Substitutions in a nanobody against a hemerythrin family protein

The target, a hemerythrin family protein from Pseudomonadota: MLRCTIFRIMERGFANSKNDMIDLSEWKPEYSVGNTTLDNQHQKLLQLCKHVSQYQCDGTKASIETFHSILSELAFYAERHFELEEDVLRRVWYPRLQEQIQEHDAYREWLTEFLCVAMHGNIDKSTLQNYLEQWWVGHILDSDMQYSCYLKK

The starting nanobody, numbered sequentially along the chain: QVQLQESGGGLVQPGGSLRLSCTASESIKLTFDMGWYRQISGKERELVARIRFISNSTDYSDSVKGRFTITRDNTKNTVYLQMNSLKRGDTAVYYCNARILIRPRYENIWGQGTQVTVSS

The two are predicted to dock like this:
């Protein structure tokens, strides 16, 4: 089974306007997937994405190093989250686990490429912010919500 | 919906040149990469050239390296393939491909293909 493709997502607006995006820094009970540990990790990940978005990099070496540190924290925490999430879903025999793994792999590929470019001083913050918001919104609110019924809920 | 529209194919003599273009129907802010594949009759589709949007780095198959050049124009949502020193073995249907994020998944978007024929 290959990746699931849903073109209907393309009919919605992109994050060109802040008014069209959900502010995920404000956790709501409807974002719960029915597992307290995963919910806590989702909240932390959204806080880290907000931190990345709000950090003002002024081009100095120090500000670039700080931005790299913030990105590294996000990358490390996301990896720990993916490991736990996949393990939980494997134990409950979630039938679409492979699709979850493929989404996680796409995130890893993108972020790794971005980090490599950013290490050489070319930081496209608006592209990063747009990617993180689009990916984490879709992952949590669309993909992860599909597995909530397989957990204790 | 994002669609890819190719142009620039045709008939050319050996040693000639063609320039293919591939235009996306909408601005694609979250494009991972775009490129060109070709299908020689009776064979599997193979990579020709690809450009990564984050780094602008390029990849070429060995059979076209030094003869083909891929470039992009972000203001026009367009990727070009300049094909120089064409050989009969370059005859194929050329397909544009893009990997884009359609939240939260990557999609492979393909064009319809354009025929390139190299013959005397």
């Amino acid at each position: 089974m290959l990746r699931c493709t849903i073109f209907r997502i393309m009919e919605r607006g992109f994050a060109n306007s802040k008014n069209d995006m959900i502010d995920l820094s404000e956790w709501k009970p409807e974002y719960s997937v029915g597992n307290t540990t995963l919910d806590n990790q989702h909240q932390k990940l959204l806080q880290l994405c907000k931190h990345v978005s709000q950090y003002q990099c002024d081009g100095t070496k120090a500000s670039i190093e700080t931005f790299h540190s913030i990105l590294s924290e996000l990358a490390f925490y996301a990896e720990r989250h993916f490991e736990l999430e996949e393990d939980v879903l494997r134990r409950v025999w979630y039938p679409r686990l492979q699709e979850q793994i493929q989404e996680h792999d796409a995130y890893r590929e993108w972020l790794t490429e971005f980090l490599c470019v950013a290490m050489h001083g070319n930081i496209d913050k608006s592209t990063l912010q747009n990617y993180l918001e689009q990916w984490w919104v879709g992952h949590i609110l669309d993909s992860d919500m599909q597995y909530s019924c397989y957990l204790k809920k | 919906q994002v669609q890819l529209q190719e142009s620039g194919g045709g008939l050319v003599q050996p040693g000639g040149s063609l320039r293919l273009s591939c235009t996306a129907s909408e601005s694609i802010k979250l494009t991972f990469d775009m490129g060109w594949y070709r299908q020689i009759s009776g064979k599997e589709r193979e990579l020709v050239a690809r450009i990564r949007f984050i780094s602008n780095s390029t990849d070429y198959s060995d059979s076209v390296k030094g003869r083909f050049t891929i470039t992009r124009d972000n203001t026009k949502n367009t990727v070009y393939l300049q094909m120089n020193s064409l050989k009969r073995g370059d005859t194929a249907v050329y397909y544009c491909n893009a990997r884009i994020l359609i939240r939260p998944r990557y999609e492979n978007i393909w064009g319809q293909g354009t025929q390139v024929t190299v013959s005397s």

None of these binders was made or tested; all structures and binding effects are predictions.

The first variant carries Y106→F in the binder's CDR3, and its predicted affinity improves over the starting design. The starting design has no reliable modelled pose, whereas the variant settles with F106 against target A106 and Y131. Only a hydroxyl has been removed, which suggests that this patch prefers a nonpolar side chain. The variant becomes the parent.

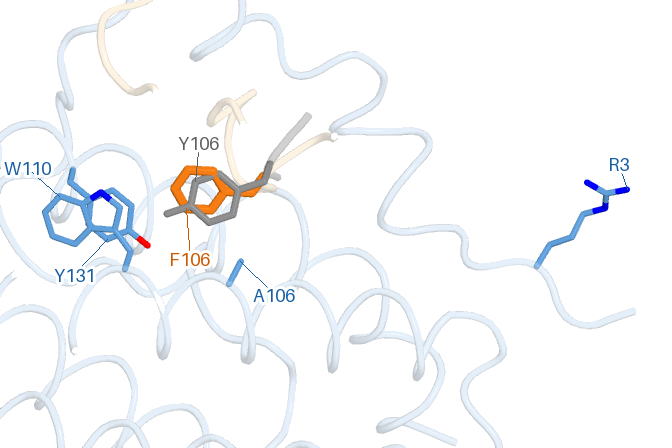
Y106→F near target A106, W110 and Y131, with the old side chain in gray, the new one in orange and target residues in blue. Each close-up shows one of several predicted models, with close polar atoms joined by dashes; the description keeps to bonds found in a majority of the models.

F53→L, in CDR2, probably leaves the binder holding the target less tightly. F53 makes no consistent contact with the target, yet with leucine the pose becomes uncertain. The contacts do not explain this, and the parent is kept.

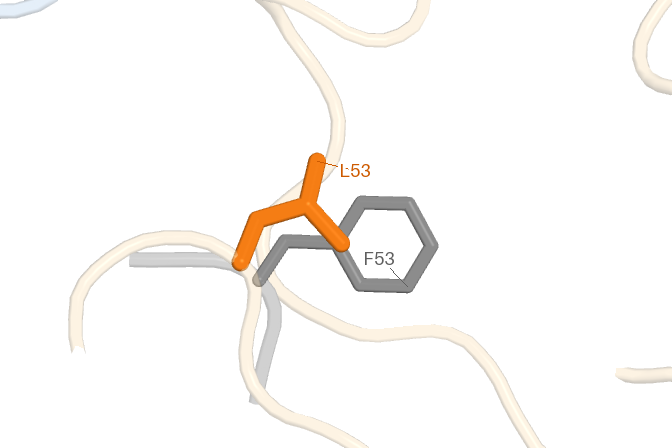
F53→L, with no target residue close enough to be drawn.

Following K29→M in CDR1 and R105→K in CDR3, the complex shows impaired binding in the model. K29 has no stable target contact, but R105 forms salt bridges with target E99 and E103, despite the like charge of target R96 nearby. Lysine keeps the charge but may not span both carboxylates as a guanidinium group can. The pose is unresolved, and either substitution could be responsible.

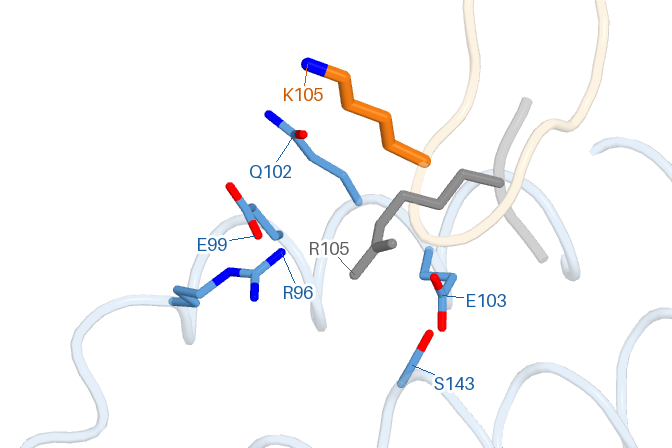
R105→K near target R96, E99, Q102 and E103.

Given S55→K in CDR2 and R99→W in CDR3, the next variant is expected to fall far short of the parent. In the parent, S55 hydrogen-bonds to target E113 and R99 forms a salt bridge with target E109. Tryptophan cannot supply that charge, and lysine may be too long for the serine's place. No dependable pose emerges.

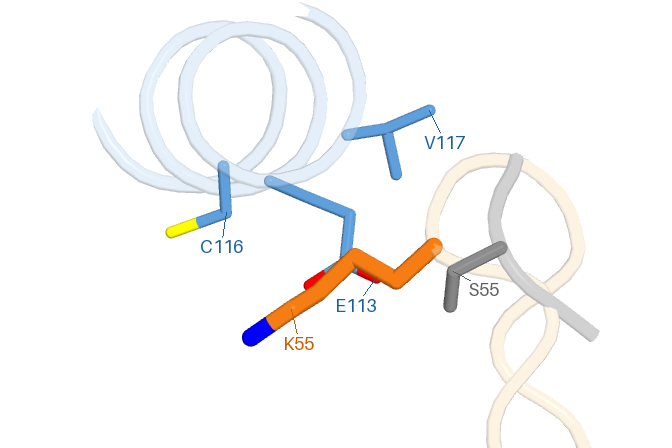
S55→K laid onto the parent's pose, near target E113, C116 and V117.

In silico, the affinity of the variant with R52→M in CDR2 and F106→Y declines relative to the parent, and its position on the target is uncertain. Methionine cannot reproduce the salt bridge from R52 to target E113, while tyrosine restores the hydroxyl whose removal helped earlier. Both plausibly contribute.

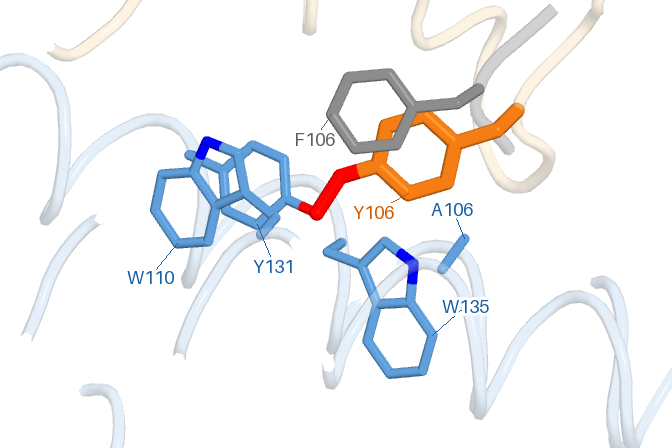
F106→Y near target A106, W110, Y131 and W135.

The CDR3 pair R103→N and R105→L probably leaves the binder attached much less tightly. In the parent, R103 hydrogen-bonds to the backbone of target N16 and rests against G138, while R105 pairs with target E99 and E103. The variant cannot be placed reliably, perhaps because it gives up positive charge beside an acidic surface.

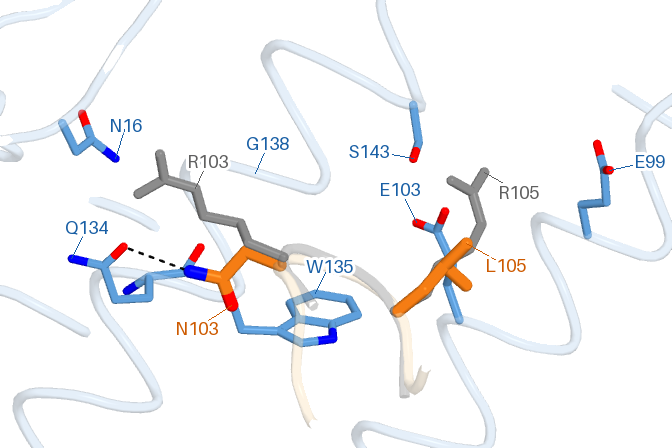
R103→N and R105→L near target N16, E99, E103 and G138.

Following I54→V in CDR2 and R99→L, predicted binding is severely impaired, with no settled pose. I54 lies among target W110, E113, F114 and V117, a largely hydrophobic patch that the shorter valine would fill less completely. Leucine, meanwhile, cannot form the salt bridge to target E109. The two effects cannot be separated here.

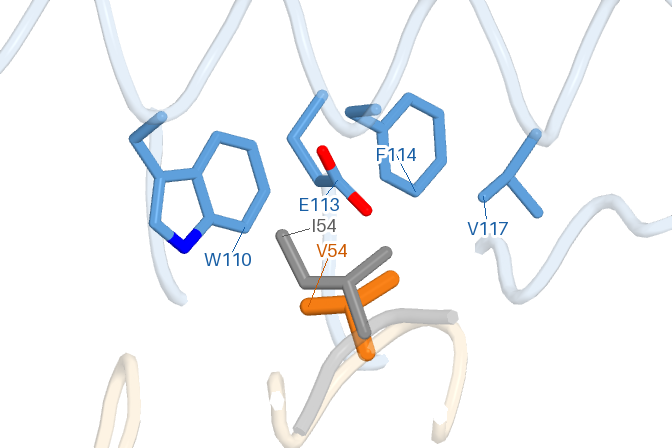
I54→V laid onto the parent's pose, near target W110, E113, F114 and V117.

With S55→R and the CDR3 substitution P104→G, the variant is expected to fall short of the parent. Arginine puts a long side chain where serine bonds to target E113, and glycine removes the ring that touches target G138. Crowding or a looser loop might explain the decline, but the pose is too uncertain to tell.

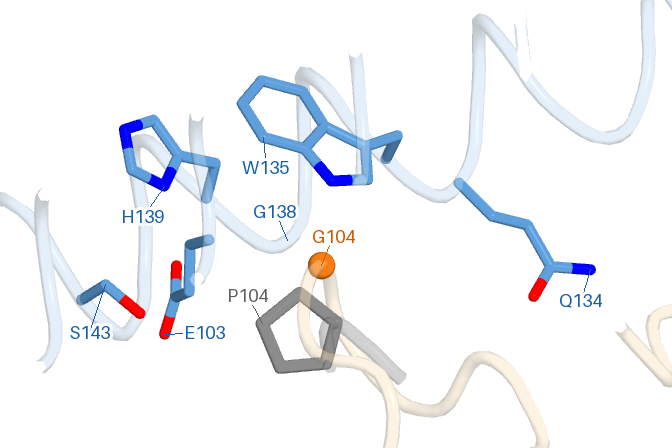
P104→G near target W135, G138 and H139.

Computed affinity declines when S55→K is combined with L101→I in CDR3, and the pose is poorly defined. L101 sits against target Y131, Q134 and W135, where isoleucine's earlier branch may fit differently. Every variant with a long cation at binder position 55 has lost ground despite the acidic target E113 nearby, though always with a second substitution.

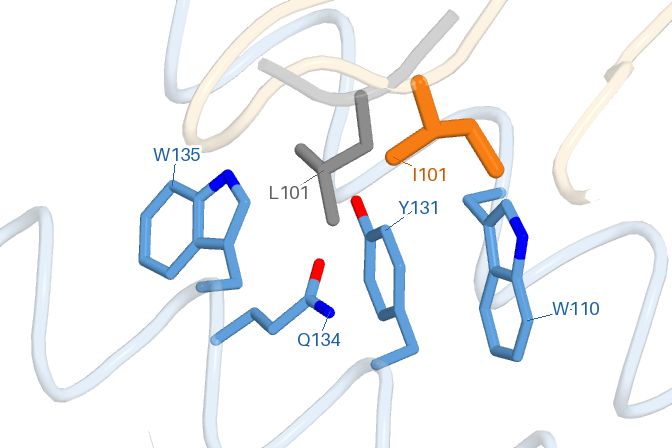
L101→I near target Y131, Q134 and W135.

F32→Y in CDR1, together with I54→V, probably weakens binding greatly. F32 lies against target E109 and W110, so this variant adds a hydroxyl on one side of W110 and trims the hydrophobic contact on another. Both could disturb close packing, although the model offers no firm pose to confirm it.

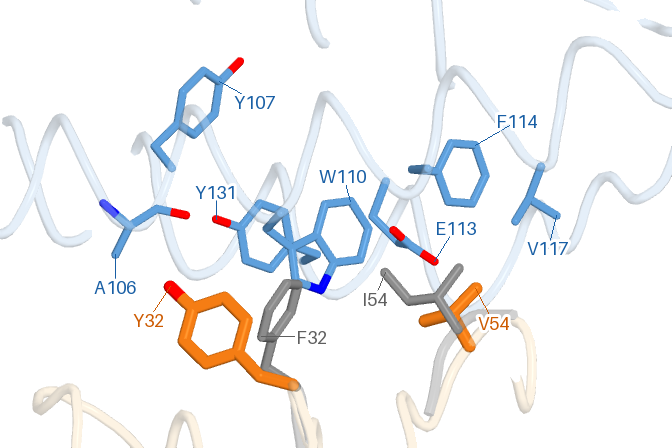
F32→Y and I54→V laid onto the parent's pose, near target W110, F114, V117 and Y131.

Following R99→Q and F106→W, modelled binding is strongly impaired and the binder's placement is unclear. Glutamine can hydrogen-bond but lacks the charge to pair with target E109, and tryptophan may be too bulky beside target A106 and Y131. Each neutral replacement of binder R99 has accompanied a large decline, though none was tried alone.

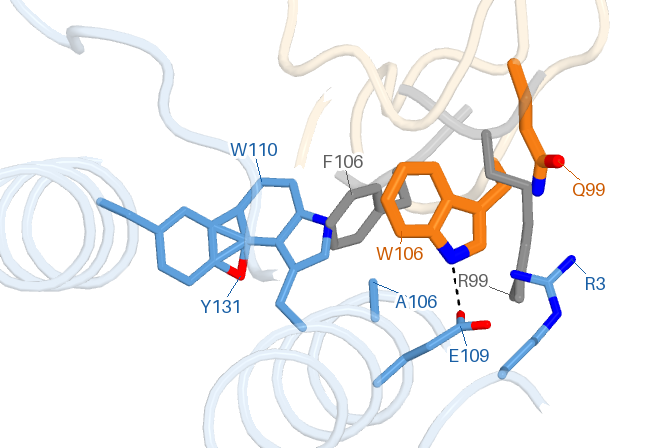
R99→Q and F106→W near target A106, E109, W110 and Y131.

Given S55→T and P104→R, the variant is expected to surpass the parent by a wide margin. T55 keeps the hydrogen bond to target E113 and adds contact with C116 and V117, plausibly through its extra methyl group. Where proline touched only target G138, R104 extends along W135, G138 and H139, forms salt bridges with E103 and D142, and hydrogen-bonds to S143.

The pose shifts as well. Binder R105 loses its salt bridge to target E103 but gains contact with Q102, and binder F106 trades target Y131 for E109. Binder L30 and R103 leave target Y131 and G138, respectively. The arginine's network is an attractive explanation for the gain, but neither substitution is isolated. Both enter the new parent.

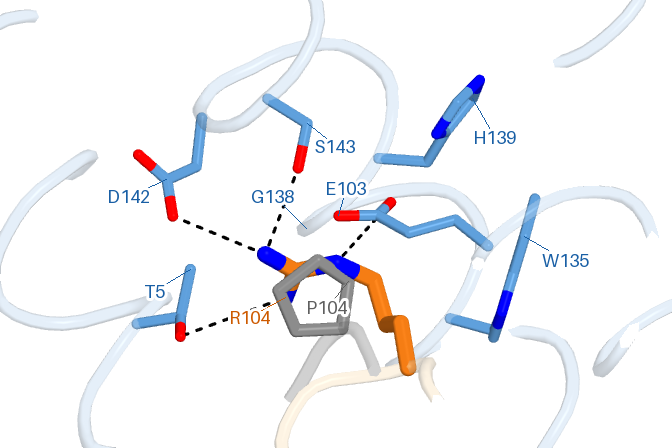
P104→R near target E103, W135, G138, H139, D142 and S143.

In silico, affinity improves with S57→R in CDR2 and F106→L. S57 only grazes target E113, and R57 has no lasting contact, while L106 meets target A106 and E109 just as phenylalanine did. Elsewhere, binder L30 gains contact with target N130, Y131 and Q134, and binder R105 loses its salt bridge to target E99. The smaller leucine may let the binder seat differently, or the added charge may suit the acidic surface. This variant becomes the parent.

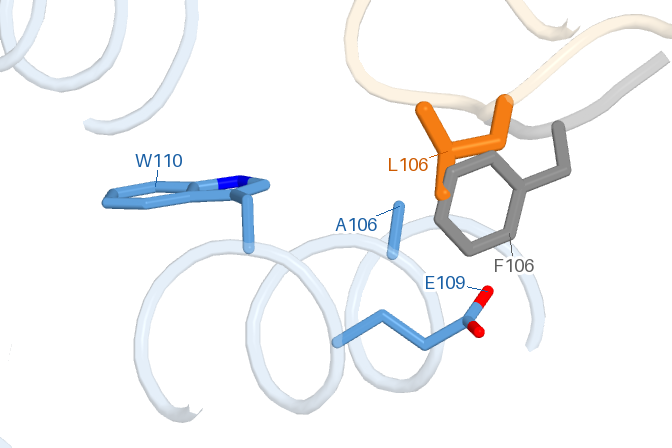
F106→L near target A106, E109 and W110.

I54→L with L106→F probably leaves the binder holding less tightly. I54 now reaches target W110, E113, F114, V117 and Y131, but leucine retains only E113 and F114. F106 touches the same residues as L106. Binder R105 regains its salt bridge to target E99, while binder L30 loses its contacts, so the decline may reflect poorer packing around target Y131. The parent stays.

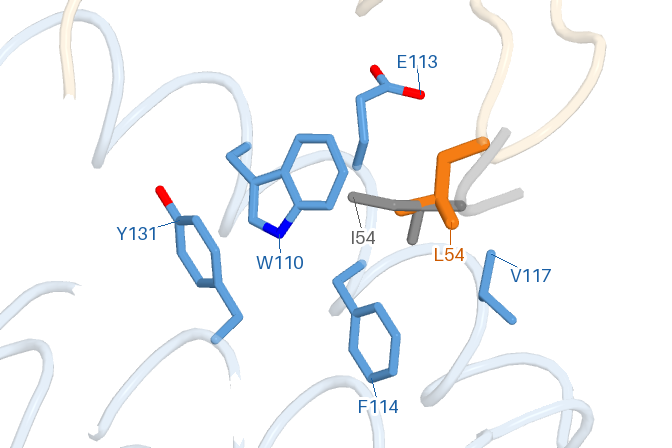
I54→L near target W110, E113, F114, V117 and Y131.

Following M34→I in CDR1 and I54→L, predicted binding is greatly impaired. Neither residue at binder position 34 steadily touches the target, so any effect there is probably indirect. L54 again misses target W110 and Y131, suggesting that isoleucine's shape matters as well as its hydrophobicity. Binder L30 also loses target Q134, and binder R105 loses a hydrogen bond to target Q102.

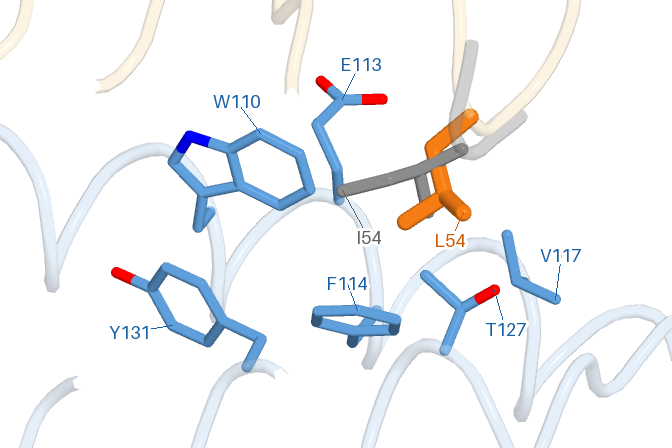
I54→L near target W110, F114, V117 and Y131.

Given L101→E alone, the variant is expected to roughly equal the parent. Glutamate preserves leucine's contact with target Y131 and adds a hydrogen bond to it, and binder R105 recovers its salt bridge to target E99. However, binder D33 approaches the like-charged target E109, and binder L30 and F32 lose some contacts. These effects may cancel, and the parent is retained.

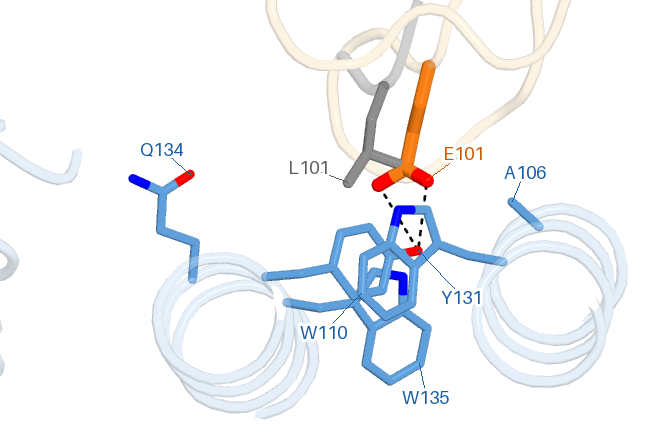
L101→E near target Y131, Q134 and W135.

With K29→T and I54→R, computed affinity falls far below the parent's, and no credible pose is found. K29 has no regular target contact, whereas I54 occupies the patch around target W110, F114 and V117. Forcing a long, charged side chain into that patch is the likelier cause, though it is not tested alone.

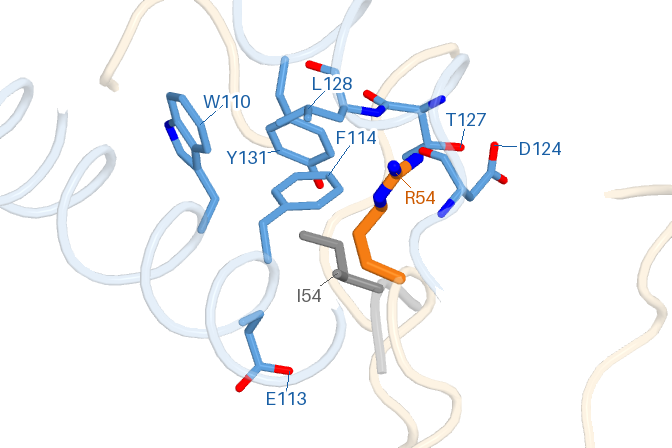
I54→R laid onto the parent's pose, near target W110, F114 and Y131.

The best design overall carries S55→T, S57→R, P104→R and Y106→L. It has a confidently modelled interface and is predicted to bind far better than the starting nanobody.

Its sequence: QVQLQESGGGLVQPGGSLRLSCTASESIKLTFDMGWYRQISGKERELVARIRFITNRTDYSDSVKGRFTITRDNTKNTVYLQMNSLKRGDTAVYYCNARILIRRRLENIWGQGTQVTVSS

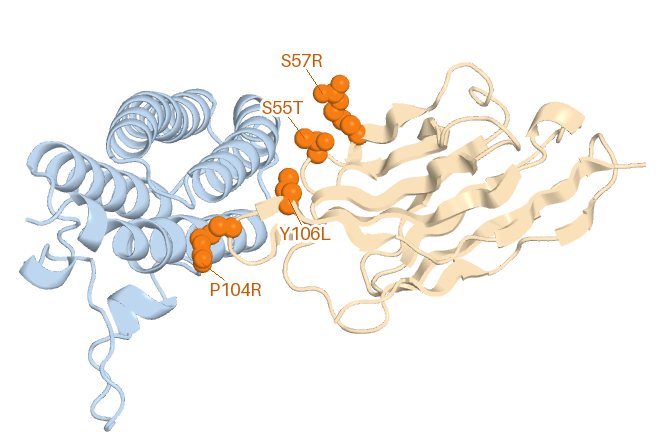
The final complex, with the target in pale blue, the binder in pale orange and side chains that differ from the start as orange spheres.

The predictions favor a binder that fits nonpolar side chains to this helical surface and meets its acidic residues with arginines. Binder I54 fills the patch formed by target W110, F114, V117 and Y131, supported by binder F32 and L30. Binder R52 pairs with target E113, R99 with target E109, and R104 with target E103 and D142, while binder R105 hydrogen-bonds to target Q102. Position 55 appears to suit a small hydrogen-bonding residue such as threonine, and position 106 a moderate nonpolar one such as leucine. Position 101 accepts leucine or glutamate against target Y131.

The models argue against tyrosine at binder position 106 and leucine at 53. With less certainty, because the substitutions came in pairs, they also disfavor valine, leucine or arginine at 54, long cations at 55, tyrosine at 32, tryptophan at 106, and removal of the interface arginines.